Shaping a minibinder for a sterol carrier protein

The target, a sterol carrier protein from Thermoplasmatales: MAKFPSDEWAKEYTEKLNSNPAYAEAGKTWDDSLTFVVQPDETYNDSWYLYLNLKAGKCIDSKVGKAESDVPKATFKYMGKYSNWVKLIKGEIDPIQGLMTGKFKLDGSMMKIMRYTNAAKEMVNTAKMVDSQF

The starting binder, of 73 residues: NDKKDKIAAALERIINIVKDYRKENGDDDDDDDEKTKALIAKVKEFEKAAKSPDFEEEDAERFIRRIQDIVAQ

Modelled complex:
Amino acid sequence: MAKFPSDEWAKEYTEKLNSNPAYAEAGKTWDDSLTFVVQPDETYNDSWYLYLNLKAGKCIDSKVGKAESDVPKATFKYMGKYSNWVKLIKGEIDPIQGLMTGKFKLDGSMMKIMRYTNAAKEMVNTAKMVDSQF
Amino acid sequence: NDKKDKIAAALERIINIVKDYRKENGDDDDDDDEKTKALIAKVKEFEKAAKSPDFEEEDAERFIRRIQDIVAQ
Repeated sequence: MAKFPSDEWAKEYTEKLNSNPAYAEAGKTWDDSLTFVVQPDETYNDSWYLYLNLKAGKCIDSKVGKAESDVPKATFKYMGKYSNWVKLIKGEIDPIQGLMTGKFKLDGSMMKIMRYTNAAKEMVNTAKMVDSQF
Repeated sequence: NDKKDKIAAALERIINIVKDYRKENGDDDDDDDEKTKALIAKVKEFEKAAKSPDFEEEDAERFIRRIQDIVAQ
């Protein structure tokens, strides 16, 4: 069990992503970096950044930070408040629903992300595999 | 391929239509409004249908029209 968000959670997430054959297939041609951004809300009074360098169906490098300047600049950022991240990880919403309802914002090419919706969904399915404490 | 690009473009267009509707309706993060629920359901139908090898650009345009109709109701 790992507290979300934390260094421990990020380590478990990336290990599970790199051992998920569904992600390996869905993301096999995805070759861009992506940062998860957990923003503060009424229950989480901090910020959290997980940088993921994604290549050929694997995360080849990752870094955690408390500010954007603590992590490498990514091609994409997927951003939302802590409470919305909890809903996403629990499967109450999906990543496309998150964008169209405004619970999440994407920095980066929307067109490019829409070619890889299966990979995006497998990244969230991987997050559900982490035994998370909220 | 050209088909995958067209499906991606249609999905982006649908997401923007839904975002614009919600922006115009003043809004909070709450998904309880019935039109929002119907839009979410229709987008999920689009994603499922688009996985079929029989799904064509004309089918995507029909989904866009349905989304526009829901917004206009």

The site is a mostly helical patch rich in methionine. The binder's first helix lies across target Met100, Met110, Met111 and Met114, and its second helix also reaches Met100. Target Asp94, Lys103, Arg115 and Lys121 supply charges nearby. Throughout, residues numbered above 73 belong to the target and the rest to the binder. All structures and binding effects here come from computation rather than measurement.

1. Problem: Predict the consequence of K4A and K37R for target engagement. Solution: Probably no change. Lys4, in the first helix, rests against target Arg115, which alanine only grazes, so that contact seems to be worth little. Position 37 stays clear of the target. The starting design remains the running best.

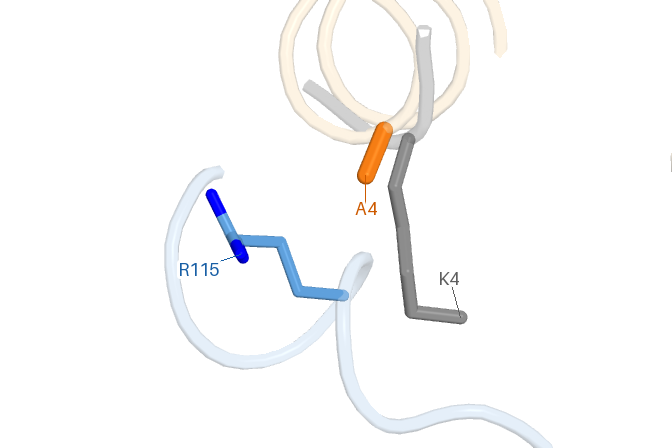
K4A beside target Arg115, with the old side chain in gray, the new one in orange and the target in blue. In every panel, a dashed line is a polar contact in that particular model; the description keeps to bonds found in a majority of the models.

2. Problem: Would the K4L, E47D mutant bind better or worse than the running best? Solution: Worse, by prediction. Glu47, in the second helix, forms a salt bridge with target Lys121. The shorter aspartate gives this up, touching Ile96 and hydrogen-bonding to Thr117 instead, while Leu4 only brushes Arg115. New polar contacts from binder Lys44 and Lys51 apparently do not compensate.

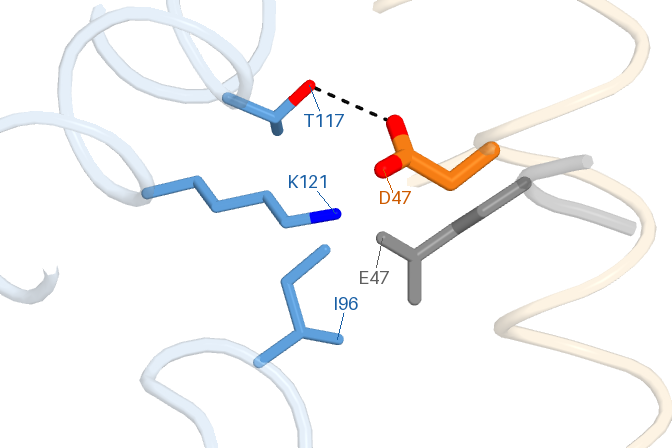
E47D with target Ile96, Thr117 and Lys121.

3. Problem: Do D5E, A8Y, L11I and D29Q sacrifice binding strength? Solution: Yes, predicted strength falls sharply, and the mutant cannot be placed reliably. In the running best, Asp5 pairs with target Arg115, Leu11 touches Met114, and Ala8 nestles against Met111, Met114 and Arg115; loop residue Asp29 is peripheral. Tyrosine may be too bulky for position 8, though no mutation is isolated.

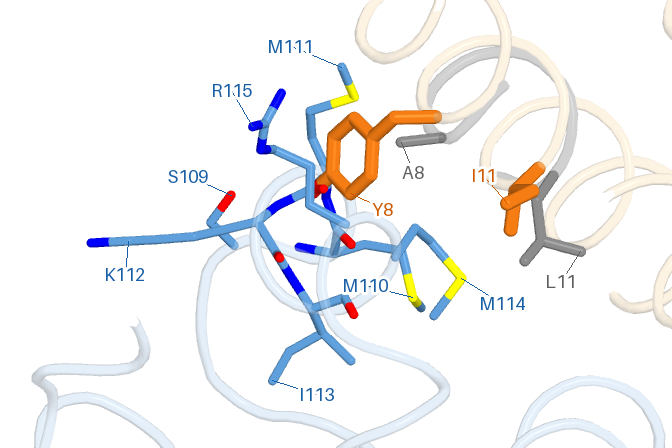
A8Y and L11I laid onto the earlier pose, near target Met111, Met114 and Arg115.

4. Problem: Is binding diminished in the N16Y, K19I, K44F, E47M mutant? Solution: No; it is predicted to be enhanced. Tyr16 reaches target Met110, which asparagine did not, and Ile19 keeps lysine's contacts with Leu99 and Met100 without the charge. Phe44 covers Asp94, Gln97 and Met100, where lysine made only glancing contact. Met47 trades the Lys121 salt bridge and a possible repulsion from Asp94 for contact with Ile96 and Thr117. Together they plausibly bury more nonpolar surface. All four carry forward in the new running best.

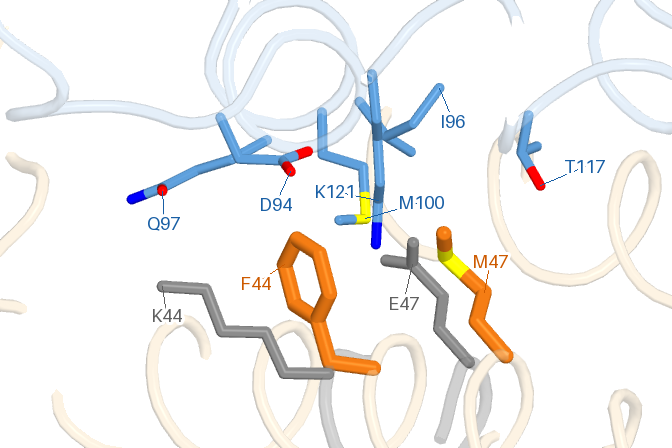
K44F and E47M with target Asp94, Ile96, Gln97, Met100, Thr117 and Lys121.

5. Problem: Could you tell me whether N1S, E34A, F44K and M47Q tend to improve or spoil binding? Solution: They seem to do neither in the prediction. Lys44 replaces the ring's contacts with a salt bridge to target Asp94, Gln47 mostly withdraws from Ile96 and Thr117, and positions 1 and 34 contribute little. A charge pair may be a fair exchange for packing here. The running best stands.

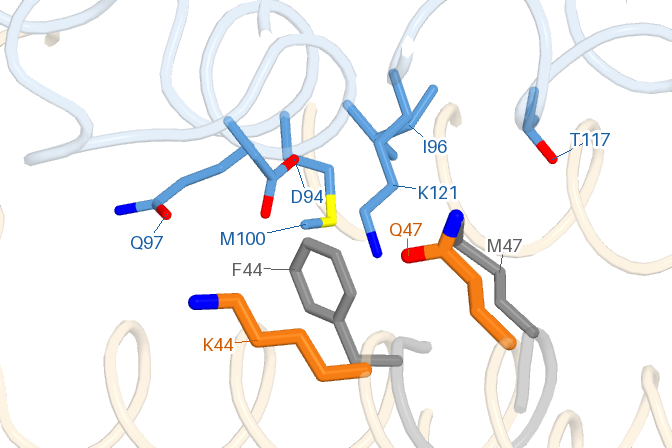
F44K and M47Q near target Asp94, Ile96, Gln97 and Thr117.

6. Problem: Does the D5E, I15L, V18I, I67M mutant enhance binding? Solution: No, predicted binding is greatly reduced. Glu5 loses aspartate's salt bridge with target Arg115, and Ile19 slips off Leu99. Yet Leu15 adds Met110 and Met114 to its Met100 contact, Ile18 still touches Met100, and position 67 stays away from the target. The lost bridge is one suspect; extra contacts do not guarantee a better fit.

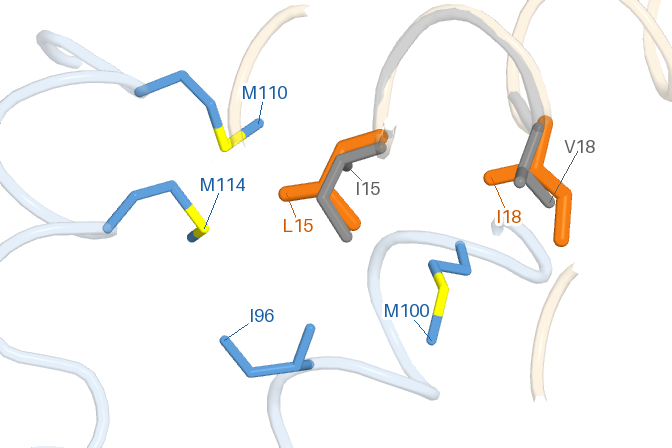
I15L and V18I with target Ile96, Met100, Met110 and Met114.

7. Problem: Predict how E12A and I15V affect target engagement. Solution: Probably stronger engagement. Ala12 keeps glutamate's contacts with target Met110 and Met111 while removing a charge from that greasy surface. Val15 touches Met100, Met110 and Met114, where isoleucine reached only Met100, and Asp5 regains Met111. Smaller side chains may let the helix settle more snugly. This mutant becomes the running best.

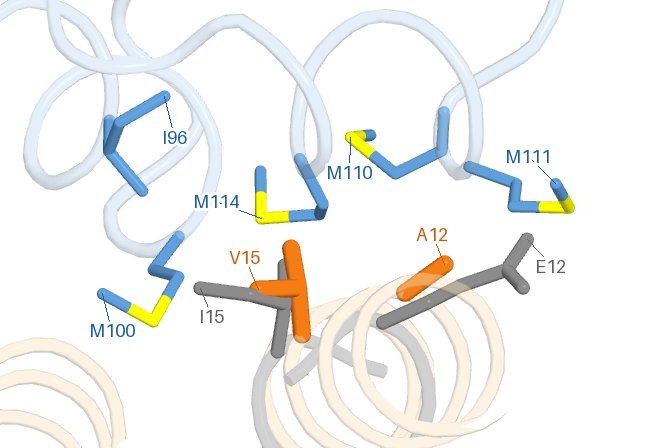
I15V and E12A among target Met100, Met110, Met111 and Met114.

8. Problem: Would the A8S, A9S, I19E, K51Q mutant bind the target better or worse than the running best? Solution: Much worse, by prediction, with no trustworthy binding arrangement. Ala8 faces target Met114 and Arg115, Ala9 faces Met111, and Ile19 faces Leu99, whereas Lys51 only skims Asn118. Hydroxyls and a carboxylate would be costly to bury against these largely nonpolar partners, a likely cause.

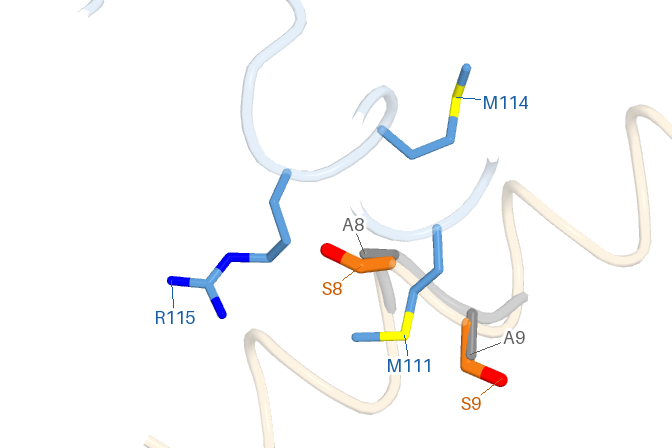
A8S and A9S laid onto the earlier pose, near target Met111, Met114 and Arg115.

9. Problem: Do K3H, I14L, Y16N and F44E sacrifice binding strength? Solution: Yes, some computed strength is lost. Asn16 retains little of tyrosine's hold on target Met110. Glu44 hydrogen-bonds to Gln97 but leaves Met100 and puts a negative charge beside Asp94, while Met47 loses Thr117. Positions 3 and 14 make no lasting contact, so the lost rings and the repulsion are the likelier causes.

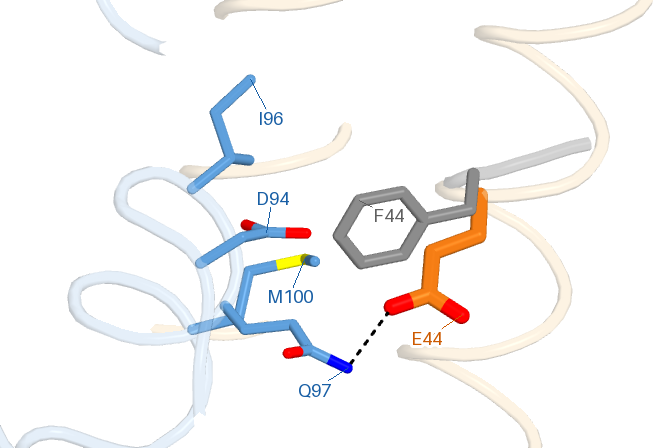
F44E with target Asp94, Ile96, Gln97 and Met100.

10. Problem: Is binding diminished in the Y16V, D29W mutant? Solution: Yes, it is predicted to be diminished. Valine scarcely reaches target Met110, suggesting that nonpolar character alone cannot replace Tyr16. In the loop, Trp29 leaves the fringe of Lys103 for Thr101, but binder Arg22 loses its hydrogen bond to the Thr101 backbone and Phe44 loses Met100. The bulky tryptophan may disturb its neighbours.

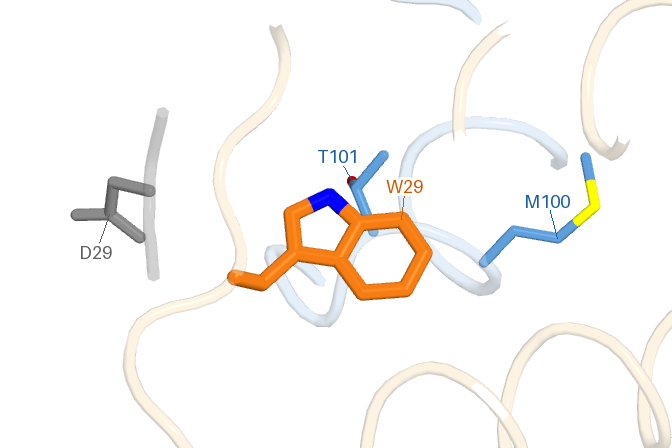
D29W near target Met100 and Thr101, with the old binder laid onto the new pose.

11. Problem: Do K4A and E58K tend to improve or spoil binding? Solution: Neither, the prediction suggests. Alanine touches target Arg115 as lysine did, so a long side chain again looks unnecessary. Position 58, in the third helix, is off the interface with either charge. Neither mutation is kept.

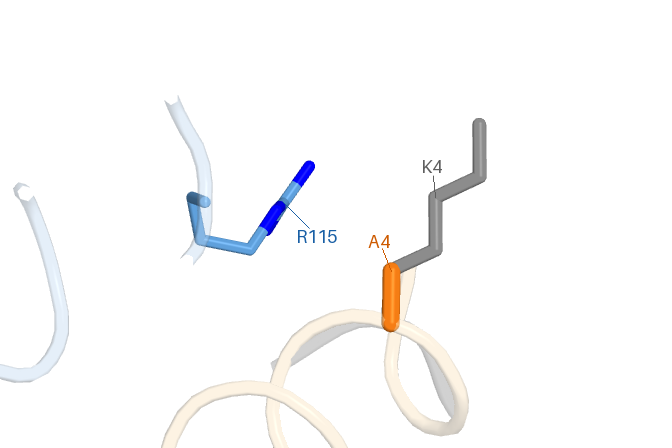
K4A next to target Arg115.

12. Problem: Does the A9V, L11V, A12V, Y16N mutant enhance binding? Solution: No, it greatly reduces predicted binding. The valines keep the old contacts with target Met110, Met111 and Met114, and Val12 adds Met114. However, Asn16 and Val15 lose Met110, Ala8 loses Met114 and Asp5 loses Met111. Branched side chains replacing the alanines may prop the helix away, compounding the loss of tyrosine.

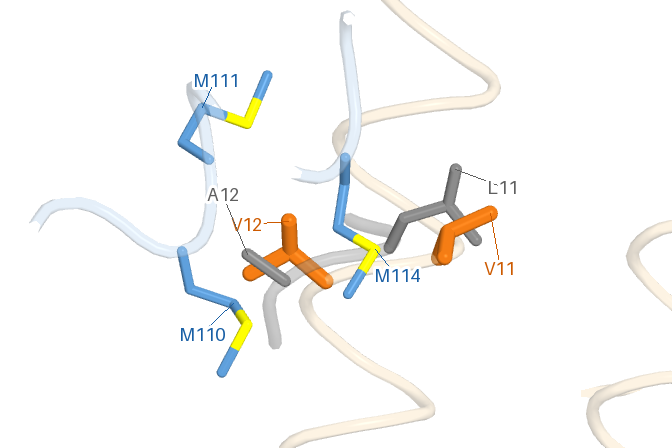
A12V and L11V with target Met110, Met111 and Met114.

13. Problem: Predict the consequence of D29E and T36S for target engagement. Solution: Probably no change. Like aspartate, Glu29 only brushes target Lys103, now also Asn84, and position 36 stays out of contact. Arg22 loses its hydrogen bond to Thr101 without evident cost, so that bond looks dispensable. The running best is retained.

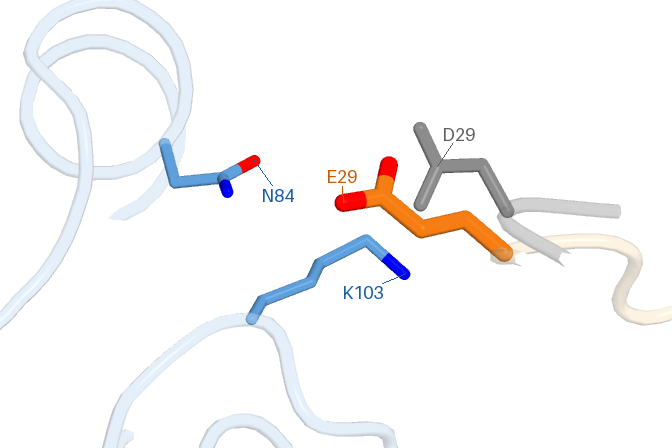
D29E near target Asn84 and Lys103.

14. Problem: Would the I40D, F44V mutant bind better or worse than the running best? Solution: Far worse, by prediction. Ile40 and Phe44 both cover target Met100 from the second helix. Asp40 hardly reaches it, and Val44 loses Asp94, Gln97 and Met100 altogether. Gains elsewhere, including an Asp29 salt bridge with Lys103, apparently cannot repay uncovering this methionine and placing a charge near it.

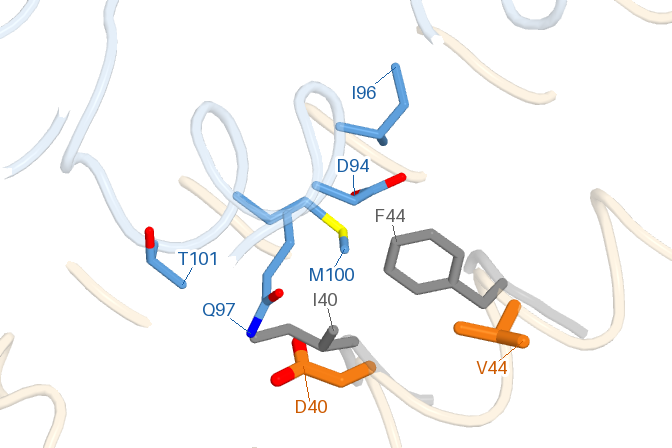
F44V and I40D with target Asp94, Gln97 and Met100.

15. Problem: Do A12R and R22I sacrifice binding strength? Solution: Yes, the predicted loss is large, and no dependable complex emerges. Arginine brings bulk and charge to where Ala12 meets target Met110 and Met111. Isoleucine cannot make Arg22's hydrogen bond to Thr101, but mutant 13 managed without it, so suspicion leans toward position 12.

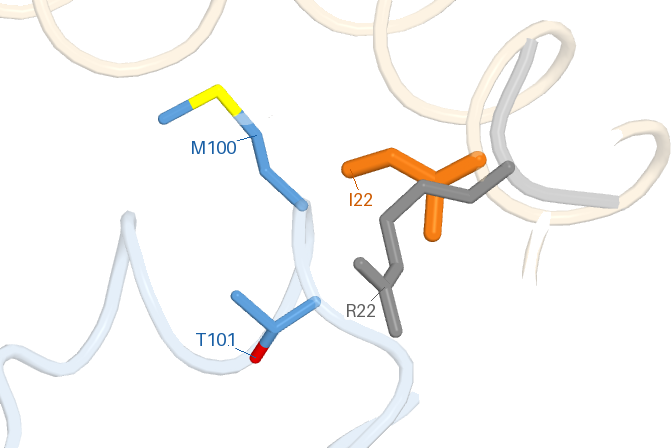
R22I laid onto the earlier pose, near target Met100 and Thr101.

16. Problem: Is binding diminished in the A8V, A12D, V18I, I19Y mutant? Solution: Yes, predicted binding is severely diminished, and the binder's position is unresolved. Val8 would add bulk against target Met114 and Arg115, and Asp12 a charge against Met110 and Met111. Ile18 and Tyr19 enlarge the side chains facing Met100 and Leu99. Crowding is plausible, but the causes cannot be separated.

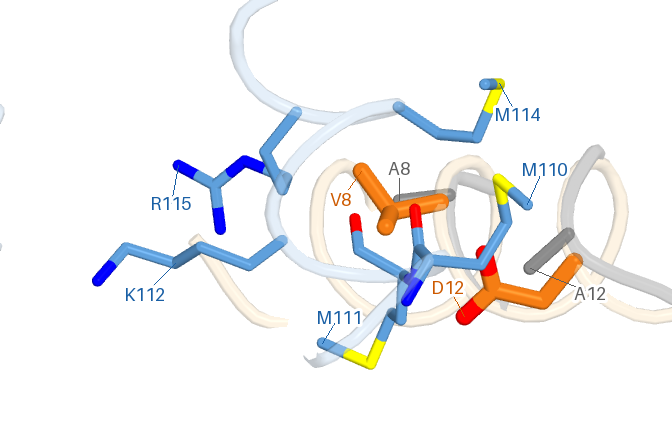
A12D and A8V laid onto the earlier pose, near target Met110, Met111, Met114 and Arg115.

The overall best is mutant 7, carrying E12A, I15V, N16Y, K19I, K44F and E47M. It is predicted to bind far better than the start, with a confidently modelled interface.

Its sequence: NDKKDKIAAALARIVYIVIDYRKENGDDDDDDDEKTKALIAKVFEFMKAAKSPDFEEEDAERFIRRIQDIVAQ

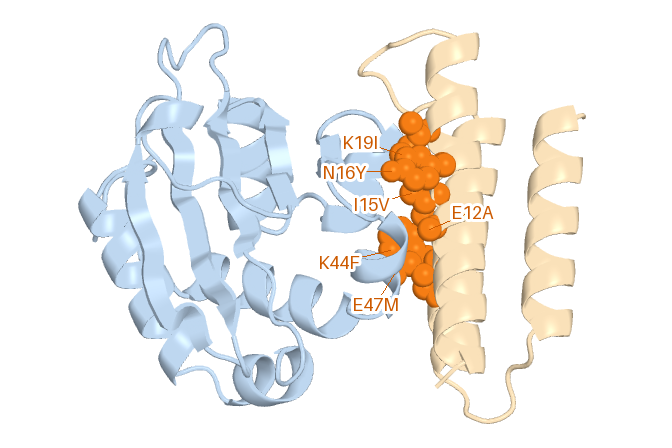
The final complex, with the target pale blue, the binder pale orange and side chains that differ from the start as orange spheres.

What does this target want? Since the mutations came in groups, single-position preferences are inferences. The predictions favor a close, nonpolar first helix against the target's methionines: alanine at 8, 9 and 12, a compact valine at 15, and Leu11, Val18 and Ile19 alongside. Tyr16 extends the cover to Met110, and Asp5 anchors one end to Arg115.

On the second helix, they favor Ile40 and Val43 against target Met100. Positions 44 and 47 allow more choice, with phenylalanine and methionine faring about as well as lysine and glutamine. The changes to avoid, by these predictions, are larger or polar side chains at the three alanines, glutamate at 5, a small residue at 16, acids at 19, 40 or 44, and valine at 44.